# Antibody side chains against the ATP synthase epsilon chain

This site on the ATP synthase epsilon chain of Corynebacterium diphtheriae poses a mixed chemical problem. Its strands carry charged, polar and nonpolar side chains close together, beside a loop with two aspartates. A binder must fit that surface while compensating for the water it strips from polar groups.

Target sequence: MADITVELVSVERMLWSGKASIVTAQTVEGEIGVLPGHEPLLAQLVDNGVVTIRPVDGDKLVAAVQGGFLSISKEKVTILAEYAIWADEVNTAESESHLQADDEISKARAEAELKAVRRKAEA

Starting antibody Fv: VH: QVQLVQSGAEVKKPGASVKVSCKAFGYNFTRHYIHWVRQAPGQGLEWVGWISPKSGKTNYAQKFQGRVTMTRDTSISTAYMELSRLRSDDTAVYYCARYHQIHPAWDIWGQGTMVTVSS VL: DIQMTQSPSSVSASVGDRVTIACRASESIILNLNWYQQRPGKAPQLLIYAASYLGSGVPSRFSGSGSGTDFTLTINSLQPEDFATYYCQQDFDPPKTFGGGTKLEIK

The two are predicted to dock like this:
């Protein structure tokens, strides 16, 4: 079975590394699906996006991701995020309240968090 | 309290089968893979395989392929490992361990089940 | 399969000493390295996950470092309860292999 090596890292912590069958990310150029053998790429991530990972040794993972870069090389796929949190770690009520925030960074972060929760729930 | 509680010690003859249970307490059983690991007396740790409690999907070490079967019953939060055609070198303590995917660690281990295979 | 090599296989040390245990993977496992402590007759207990993160309730005298293929467990100021066997384990690619263990004995 073909797979890809993936790292998801934020400024605050390393969230995940391992082997996956597919990774999806939301870039400023659109949503991208990364399969084994994908050509090298460097892309800028949106500030209200979602990353989905399908691990070979686990269930689907979904993270809210704000900012940073997606890097695809021959050896691995790296998501370097300014902010990231697992959908499972999101407090939905707090995220919903922050949609009313004045600053765009907090608002975009809340959007990413709620999007991740919805994406995690999808079959 | 999050814990895994395993079934009691077993004594078996060569050629028999053994089925070890691992009951989960204090967390959502279907959200975390269960790994099985064994340790022969005085020896190190050897991975047997994993089971997804959610889907029932399994992955076995090649050494055990064809002799091991991992199952689960989600209604009682219990995982099982069955090893068939037992040999004396299957004598070991068998552990179950929870894989926490978000904090990517095997953070909770069962107490172990001694399986002795002797003629 | 990814082979995990621990060194030394045993070490003698005194209470209060600093001990370092090495673990090497046969190919890069990035940060997917766990450390376990096993006392005689007991199940393994998680010490370190993802190379450097302390498990729940683990004393701060334990620390882990490394990435790629070379990893280290450090125990600062050994306590009597630290005399046990220590295992590294890769959680990157199945089969999920363990090092051969390091037995830490009282001098």
């Amino acid at each position: 079975m073909a797979d890809i090596t993936v790292e998801l890292v934020s400024v605050e912590r390393m969230l995940w590394s391992g082997k996956a069958s597919i990774v999806t990310a939301q870039t400023v150029e659109g949503e991208i699906g990364v399969l084994p053998g994908h050509e090298p790429l460097l892309a800028q991530l949106v500030d209200n996006g979602v990353v989905t990972i399908r691990p070979v040794d686990g269930d689907k993972l979904v993270a809210a991701v704000q900012g940073g870069f997606l890097s695809i090389s021959k050896e691995k796929v790296t998501i370097l995020a300014e902010y990231a949190i697992w959908a499972d770690e999101v407090n939905t009520a707090e995220s919903e309240s922050h949609l009313q925030a004045d600053d765009e960074i907090s608002k975009a972060r809340a959007e990413a968090e709620l999007k991740a929760v919805r994406r995690k729930a999808e079959a | 309290q999050v814990q895994l509680v395993q079934s009691g010690a077993e004594v078996k003859k060569p050629g028999a089968s053994v089925k070890v249970s691992c009951k989960a307490f204090g967390y959502n059983f279907t959200r975390h893979y269960i790994h099985w690991v064994r340790q022969a007396p005085g020896q190190g740790l050897e991975w047997v395989g994993w089971i997804s409690p959610k889907s029932g999907k399994t992955n076995y070490a090649q050494k055990f392929q064809g002799r091991v079967t991992m199952t689960r019953d989600t209604s009682i939060s219990t995982a099982y490992m069955e090893l068939s055609r037992l040999r004396s070198d299957d004598t070991a303590v068998y552990y179950c361990a929870r894989y926490h995917q978000i904090h990517p660690a095997w953070d909770i281990w069962g107490q172990g089940t001694m399986v002795t295979v002797s003629s | 399969d990814i082979q995990m090599t621990q060194s030394p296989s045993s070490v003698s040390a005194s209470v209060g000493d600093r001990v370092t245990i090495a673990c090497r993977a046969s190919e890069s496992i990035i940060l997917n390295l766990n450390w376990y402590q096993q006392r005689p007759g007991k199940a393994p207990q998680l010490l370190i996950y993802a190379a450097s993160y302390l498990g729940s309730g683990v004393p701060s005298r334990f620390s882990g470092s490394g990435s790629g293929t070379d990893f280290t467990l450090t125990i600062n100021s050994l306590q009597p309860e630290d005399f046990a066997t220590y295992y590294c384990q890769q959680d990157f690619d199945p089969p999920k292999t363990f090092g051969g263990g390091t037995k830490l004995e009282i001098k």

All structures and binding outcomes here were computed, and none was measured in an experiment. Numbering is sequential along each chain. Binder residues carry the prefix VH or VL, and residues without a prefix belong to the target. Each mutant was made from, and compared with, the best design so far, called the template.

## 1. VL Ile30 to Thr

Predicted affinity following the swap of VL Ile30 to Thr probably decreased. In CDR-L1, isoleucine had rested against the target's Glu7 and Ser17. Threonine hydrogen-bonded to Ser17 but gave up that packing, apparently a poor trade.

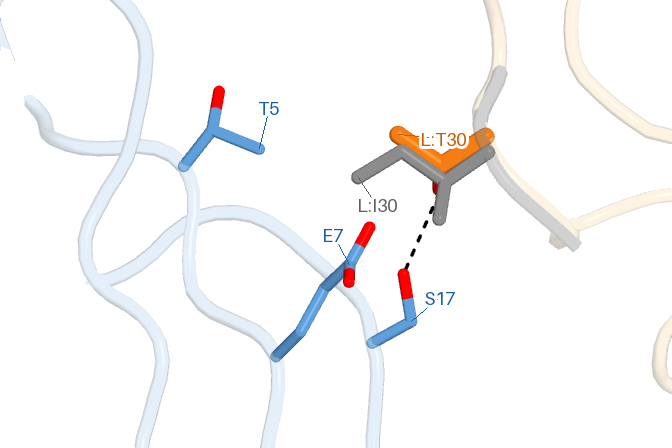
VL Ile30 to Thr near Thr5, Glu7 and Ser17, with the old side chain gray, the new one orange and target residues blue. These views use one predicted model apiece and draw its polar contacts as dashes; the text counts only contacts that most of the models share.

## 2. VH Trp50 to Lys

Once VH Trp50 to Lys was in the sequence, modelled affinity was far lower. The CDR-H2 tryptophan had both lain against Asp57 and hydrogen-bonded to it. Lysine kept contact, forming a salt bridge and a backbone hydrogen bond, but VH Tyr33 and VH Gln101 lost some packing on the same loop. A complementary charge seemed no substitute for the broad, rigid ring.

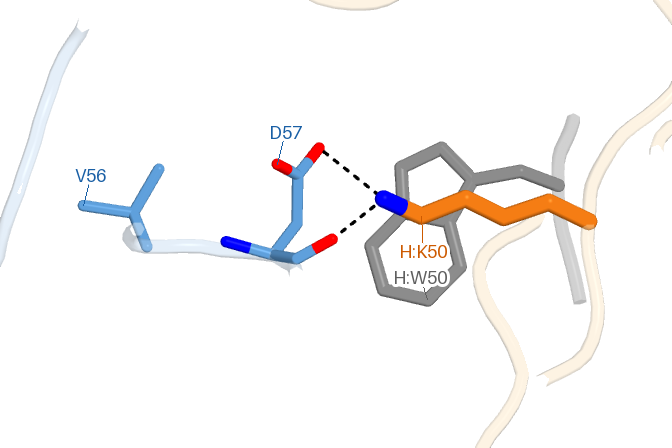
VH Trp50 to Lys beside target Val56 and Asp57.

## 3. VL Asn32 to Tyr

VL Asn32 to Tyr was predicted to make a far looser binder. This CDR-L1 asparagine had hydrogen-bonded to both the backbone and side chain of Ser17. The mutant could not be placed reliably on the target, perhaps because a large ring did not fit where the short amide met the strand.

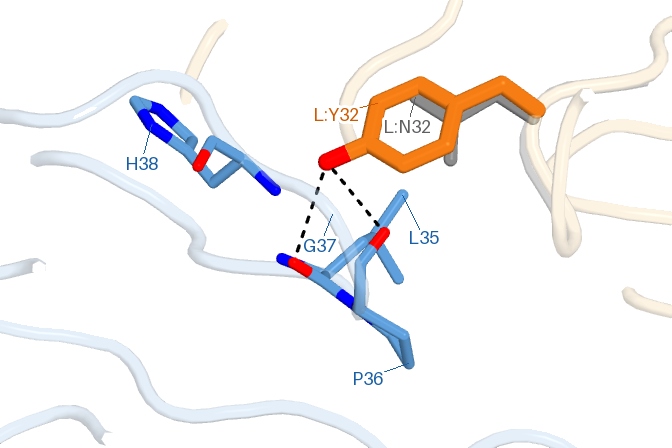
VL Asn32 to Tyr, with the old binder overlaid on the new pose near target Leu35, Pro36, Gly37 and His38.

## 4. VH Ile102 to Phe

Computed affinity after VH Ile102 to Phe fell sharply. Isoleucine in CDR-H3 had nestled against Trp86 and Glu89, whereas the mutant had no dependable binding geometry. Both side chains are nonpolar, so size or shape was the likelier problem.

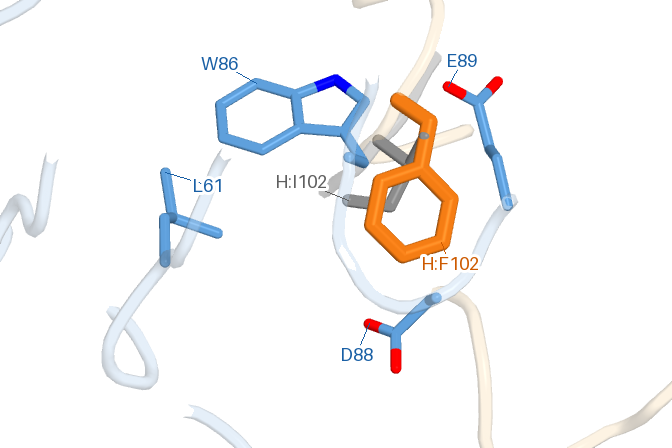
VH Ile102 to Phe among target Leu61, Trp86, Asp88 and Glu89.

## 5. VL Ile30 to Val

With VL Ile30 to Val in place, predicted affinity was about unchanged, and the template kept isoleucine. Valine preserved the packing against Glu7 and Ser17, although a few contacts with the aspartate loop disappeared elsewhere. Since valine and threonine have similar shapes, nonpolar character appeared to matter more here than length.

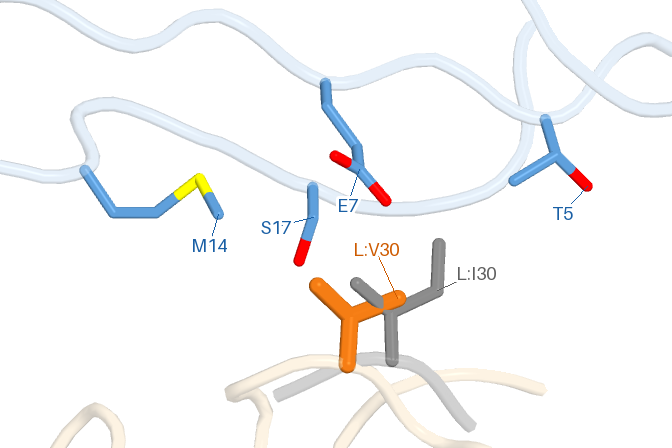
VL Ile30 to Val near target Thr5, Glu7, Met14 and Ser17.

## 6. VH Gln101 to Tyr and VL Ile30 to Val

Together, VH Gln101 to Tyr and VL Ile30 to Val gave a far looser predicted binder. The CDR-H3 glutamine had touched Gly58 and Leu61 and hydrogen-bonded to the Asp59 backbone. The mutant's placement was too uncertain to assign contacts. Valine alone had been tolerated in this template, which pointed to the tyrosine, possibly through its bulk and the loss of the amide.

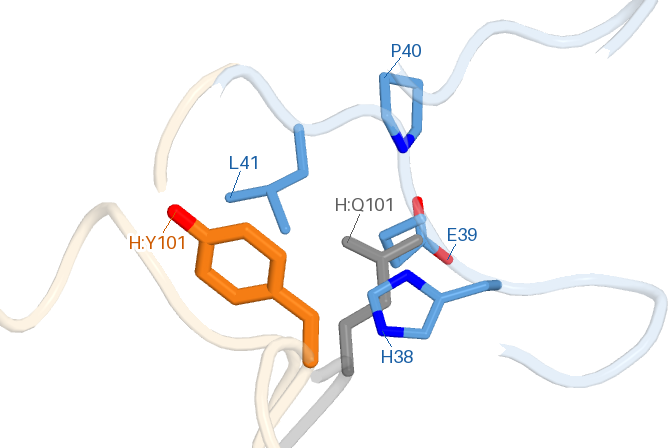
VH Gln101 to Tyr, with the old binder overlaid on the new pose near target His38, Glu39, Pro40 and Leu41.

## 7. VH His103 to Glu and VH Pro104 to Gln

Modelled affinity following VH His103 to Glu and VH Pro104 to Gln increased, and both CDR-H3 swaps entered the template. Histidine had only grazed Glu89, and glutamate found no lasting partner. Proline had made no stable contact, but glutamine lay against Trp16 and hydrogen-bonded to the Ser17 backbone. That added grip on the strand was a plausible cause, though neither swap was tested alone.

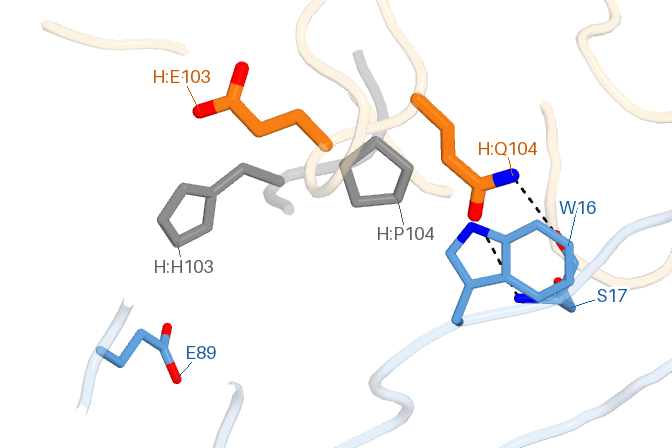
VH Pro104 to Gln and VH His103 to Glu, with target Trp16, Ser17 and Glu89.

## 8. VL Ile30 to Gln

Once VL Ile30 to Gln was introduced, expected affinity was lower. Glutamine still leaned on Glu7 but exchanged packing against Ser17 for a hydrogen bond, and VL Phe92 lost contact with Gly18. As with threonine, the new bond may not have repaid the cost of taking a polar group out of water.

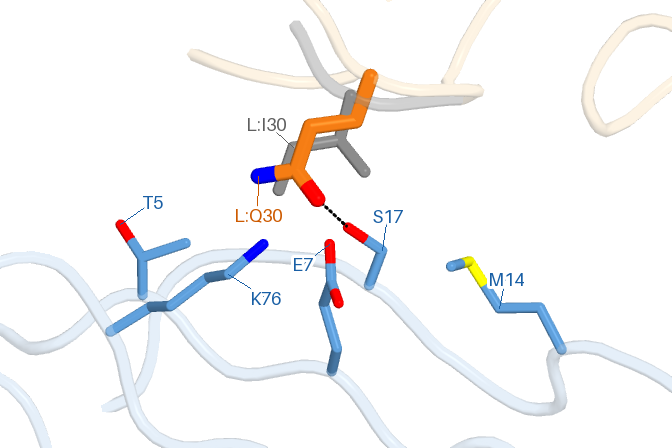
VL Ile30 to Gln near target Thr5, Glu7, Met14, Ser17 and Lys76.

## 9. VL Asp93 to Glu

VL Asp93 to Glu was predicted to make a slightly tighter binder and was carried forward. The CDR-L3 aspartate had formed a salt bridge with Lys19 while sitting close to the target's Asp3. Glutamate kept the bridge, packed against Lys19 and no longer had that like-charge neighbour. Its extra methylene may have eased the repulsion.

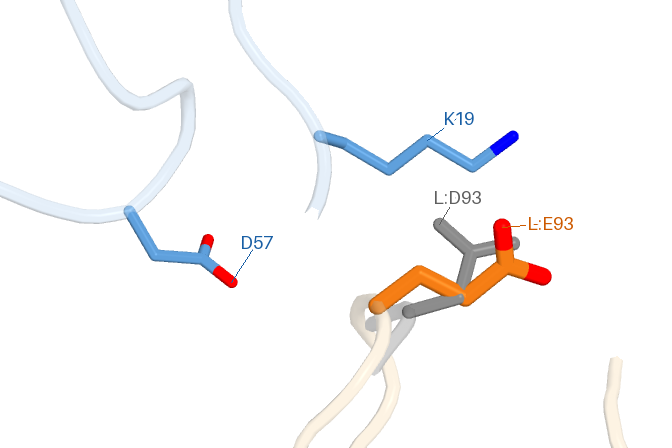
VL Asp93 to Glu, with target Lys19 and Asp57.

## 10. VH Tyr33 to Ser and VL Pro94 to Arg

Computed affinity after VH Tyr33 to Ser and VL Pro94 to Arg decreased. The CDR-H1 tyrosine had covered Asp57 and Gly58 and hydrogen-bonded to Asp59, while serine scarcely reached Gly58. In CDR-L3, arginine retained proline's contact with Asp57 and added a salt bridge. Losing the ring may have outweighed that gain, but the two effects were not separated.

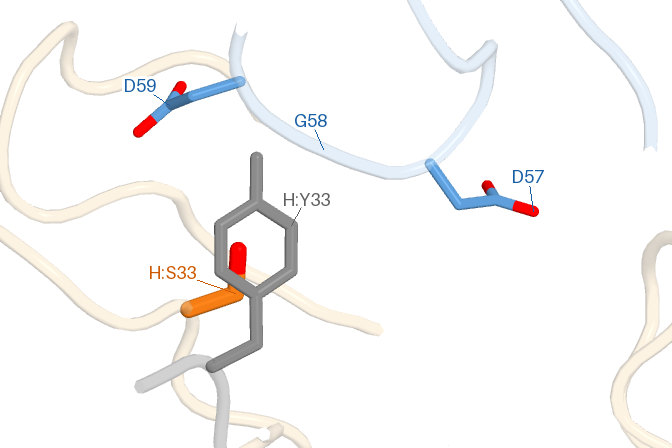
VH Tyr33 to Ser beside target Asp57, Gly58 and Asp59.

## 11. VL Pro94 to Ser

With VL Pro94 to Ser in the sequence, predicted affinity was higher, and this mutant became the template. Proline had simply rested against Asp57. Serine hydrogen-bonded to it, and VH Asn59 gained a bond to the same residue. A carboxylate enclosed by an interface needs donors in place of water, which probably explained the benefit.

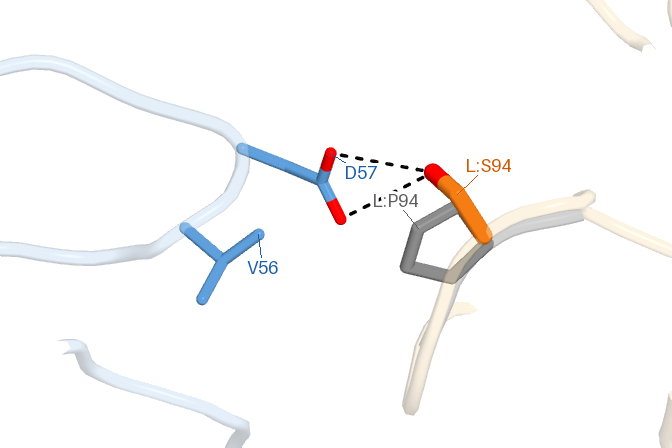
VL Pro94 to Ser beside target Val56 and Asp57.

## 12. VL Ser94 to Tyr

VL Ser94 to Tyr made the modelled binding far looser. Tyrosine still hydrogen-bonded to Asp57 and also pressed against it. However, VH Trp50 lost its bond to Asp57, and VH Tyr33 lost its hold on Asp59. The larger side chain seemed to secure its own contact at the expense of others around the loop.

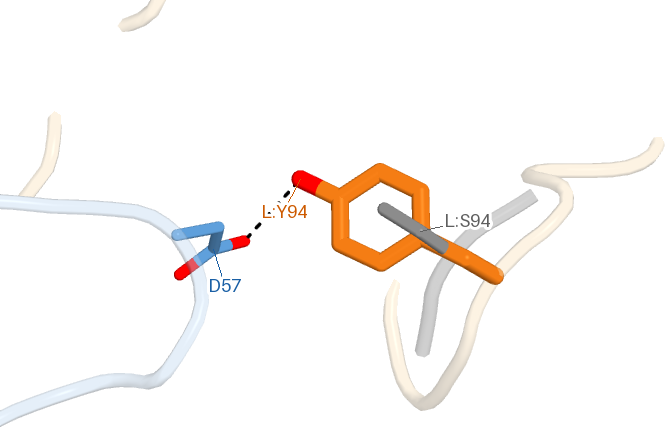
VL Ser94 to Tyr beside target Asp57.

## 13. VL Ile30 to Val and VL Phe92 to Tyr

Predicted affinity following VL Ile30 to Val and VL Phe92 to Tyr declined. The CDR-L3 phenylalanine had spanned Thr5, Gly18 and Lys19. Tyrosine lost Thr5, and valine kept Ser17 but lost Glu7. Valine had been neutral in an earlier template, making the added hydroxyl a suspect, although the combination could have been responsible.

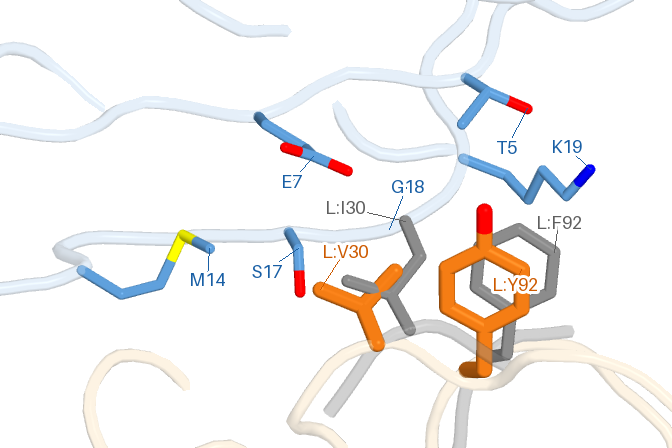
VL Phe92 to Tyr and VL Ile30 to Val, with target Thr5, Glu7, Met14, Ser17, Gly18 and Lys19.

## 14. VH Gln104 to Leu

Once VH Gln104 to Leu was in place, computed affinity was far lower. Glutamine had engaged Trp16 and the Ser17 backbone, and no trustworthy arrangement of the complex emerged with leucine. Its branched side chain cannot hydrogen-bond, suggesting that this position needed more than nonpolar bulk beside Trp16.

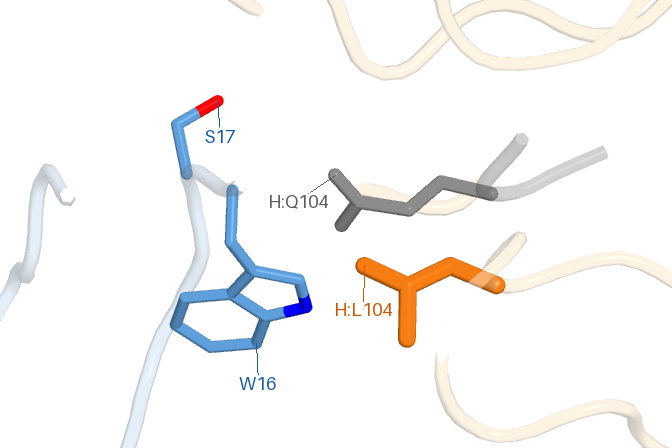
VH Gln104 to Leu beside target Trp16 and Ser17.

## 15. VH Arg31 to Asn and VH Tyr33 to Asn

VH Arg31 to Asn with VH Tyr33 to Asn gave a looser predicted binder. In this template the CDR-H1 arginine had only brushed Asp88, and its replacement made no persistent contact. Tyrosine had stretched across Asp57, Gly58 and Asp59, bonding to the last, whereas asparagine merely skimmed them. That looked like the greater loss, though the pair did not isolate it.

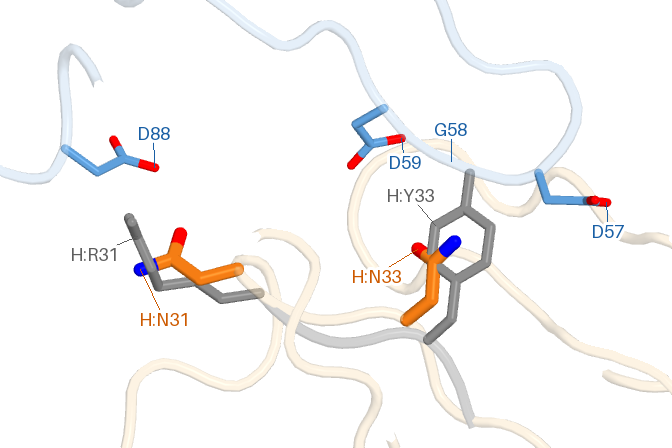
VH Tyr33 to Asn and VH Arg31 to Asn, with target Asp57, Gly58, Asp59 and Asp88.

## 16. VH Tyr33 to Val

Modelled affinity after VH Tyr33 to Val decreased. Valine made only glancing contact with Gly58 and Asp59 and offered no hydrogen bond. VH Ser52 picked up a bond to Asp59, as in the serine and asparagine mutants, but this apparently could not replace the reach and flat surface of tyrosine.

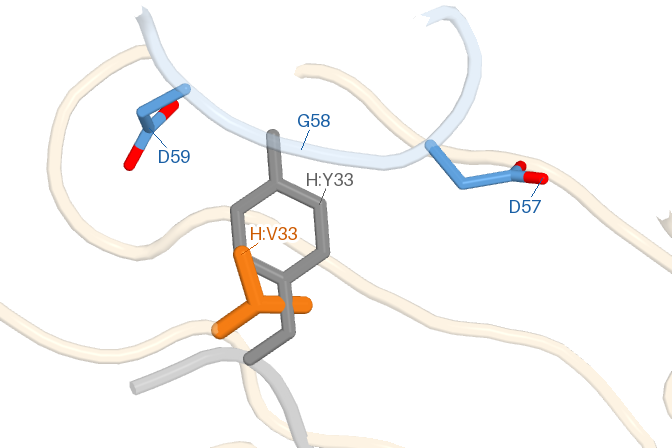
VH Tyr33 to Val beside target Asp57, Gly58 and Asp59.

## 17. VH Trp50 to Thr

With VH Trp50 to Thr in the sequence, expected affinity was lower. Threonine kept neither of tryptophan's interactions with Asp57. Despite some new contacts nearby, VH Tyr33 let go of Asp59 and VL Lys96 lost its salt bridge to Asp57. The indole may therefore have helped to organize the surrounding contacts.

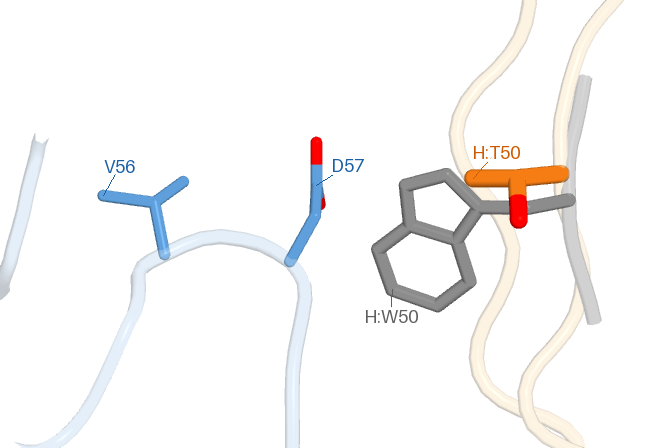
VH Trp50 to Thr near target Val56 and Asp57.

## 18. VH Trp50 to Ile

VH Trp50 to Ile was predicted to make a looser binder. Isoleucine hardly reached Asp57, VH Asn59 lost its bond to that residue, and VH Tyr33 again parted from Asp59. Hydrophobicity alone did not seem to reproduce a large ring bearing a hydrogen-bond donor.

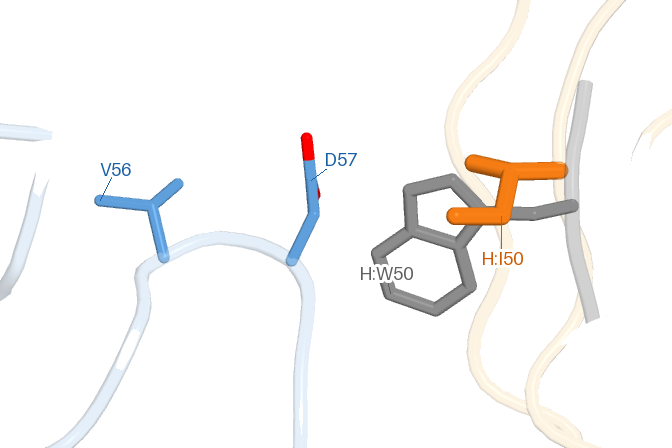
VH Trp50 to Ile near target Val56 and Asp57.

## 19. VH Tyr33 to Lys and VH Trp50 to His

Computed affinity following VH Tyr33 to Lys and VH Trp50 to His dropped steeply. Lysine touched Asp57 and bonded to its backbone but gave up tyrosine's contacts with Gly58 and Asp59. Histidine met Asp57 without tryptophan's hydrogen bond, and the VL Lys96 salt bridge disappeared. Replacing both large rings probably removed too much support from the loop, though each swap's share remained unknown.

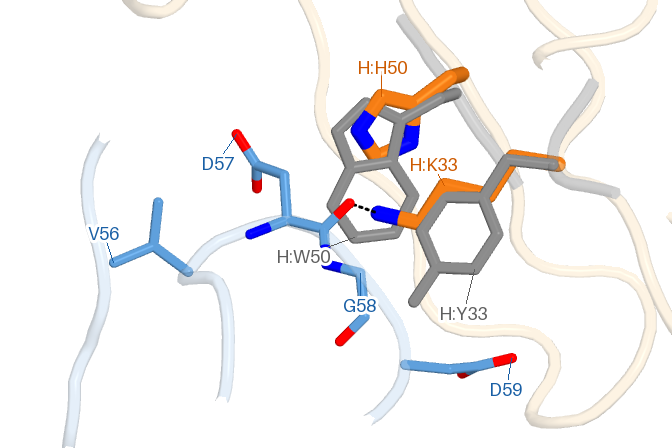
VH Tyr33 to Lys and VH Trp50 to His, with target Val56, Asp57, Gly58 and Asp59.

## The resulting design and what the target wants

The best design in the series was mutant 11, carrying VH Glu103, VH Gln104, VL Glu93 and VL Ser94. Its predicted binding ranked far above that of the starting Fv, and its interface was modelled with confidence.

Final sequence: VH: QVQLVQSGAEVKKPGASVKVSCKAFGYNFTRHYIHWVRQAPGQGLEWVGWISPKSGKTNYAQKFQGRVTMTRDTSISTAYMELSRLRSDDTAVYYCARYHQIEQAWDIWGQGTMVTVSS VL: DIQMTQSPSSVSASVGDRVTIACRASESIILNLNWYQQRPGKAPQLLIYAASYLGSGVPSRFSGSGSGTDFTLTINSLQPEDFATYYCQQDFESPKTFGGGTKLEIK

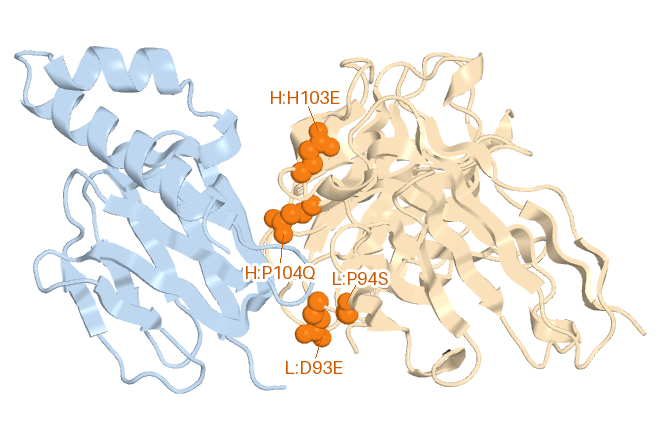
The whole final complex, with the target pale blue, the binder pale orange and side chains that differ from the start as orange spheres.

At the loop from Asp57 to Asp59, the predictions favored aromatic surfaces combined with well-placed hydrogen-bond donors. VH Trp50, VH Asn59 and the small VL Ser94 bonded to Asp57, while VL Lys96 supplied a countercharge. VH Tyr33 lay across the loop and bonded to Asp59, whose backbone was held by VH Gln101.

Along the strands, they favored amides at VL Asn32 and VH Gln104 to meet the Ser17 backbone, with a slight preference for VL Glu93 over aspartate opposite Lys19. Nonpolar packing came from VL Ile30, where valine alone was tolerated, VL Phe92 over Thr5, Gly18 and Lys19, and VH Ile102 against Trp86. VL Leu31 contacted Met14 but, like VH Asn59 and VL Lys96, was never varied.

The predictions argued against shrinking VH Tyr33 or VH Trp50, making VL Ile30 polar, or putting leucine at VH 104. They also disfavored the aromatic replacements tried at VL 32, VL 94, VH 101 and VH 102. No mutant that added positive charge beside the acidic loop improved on its template, so a new salt bridge or hydrogen bond is best weighed against the contacts it displaces.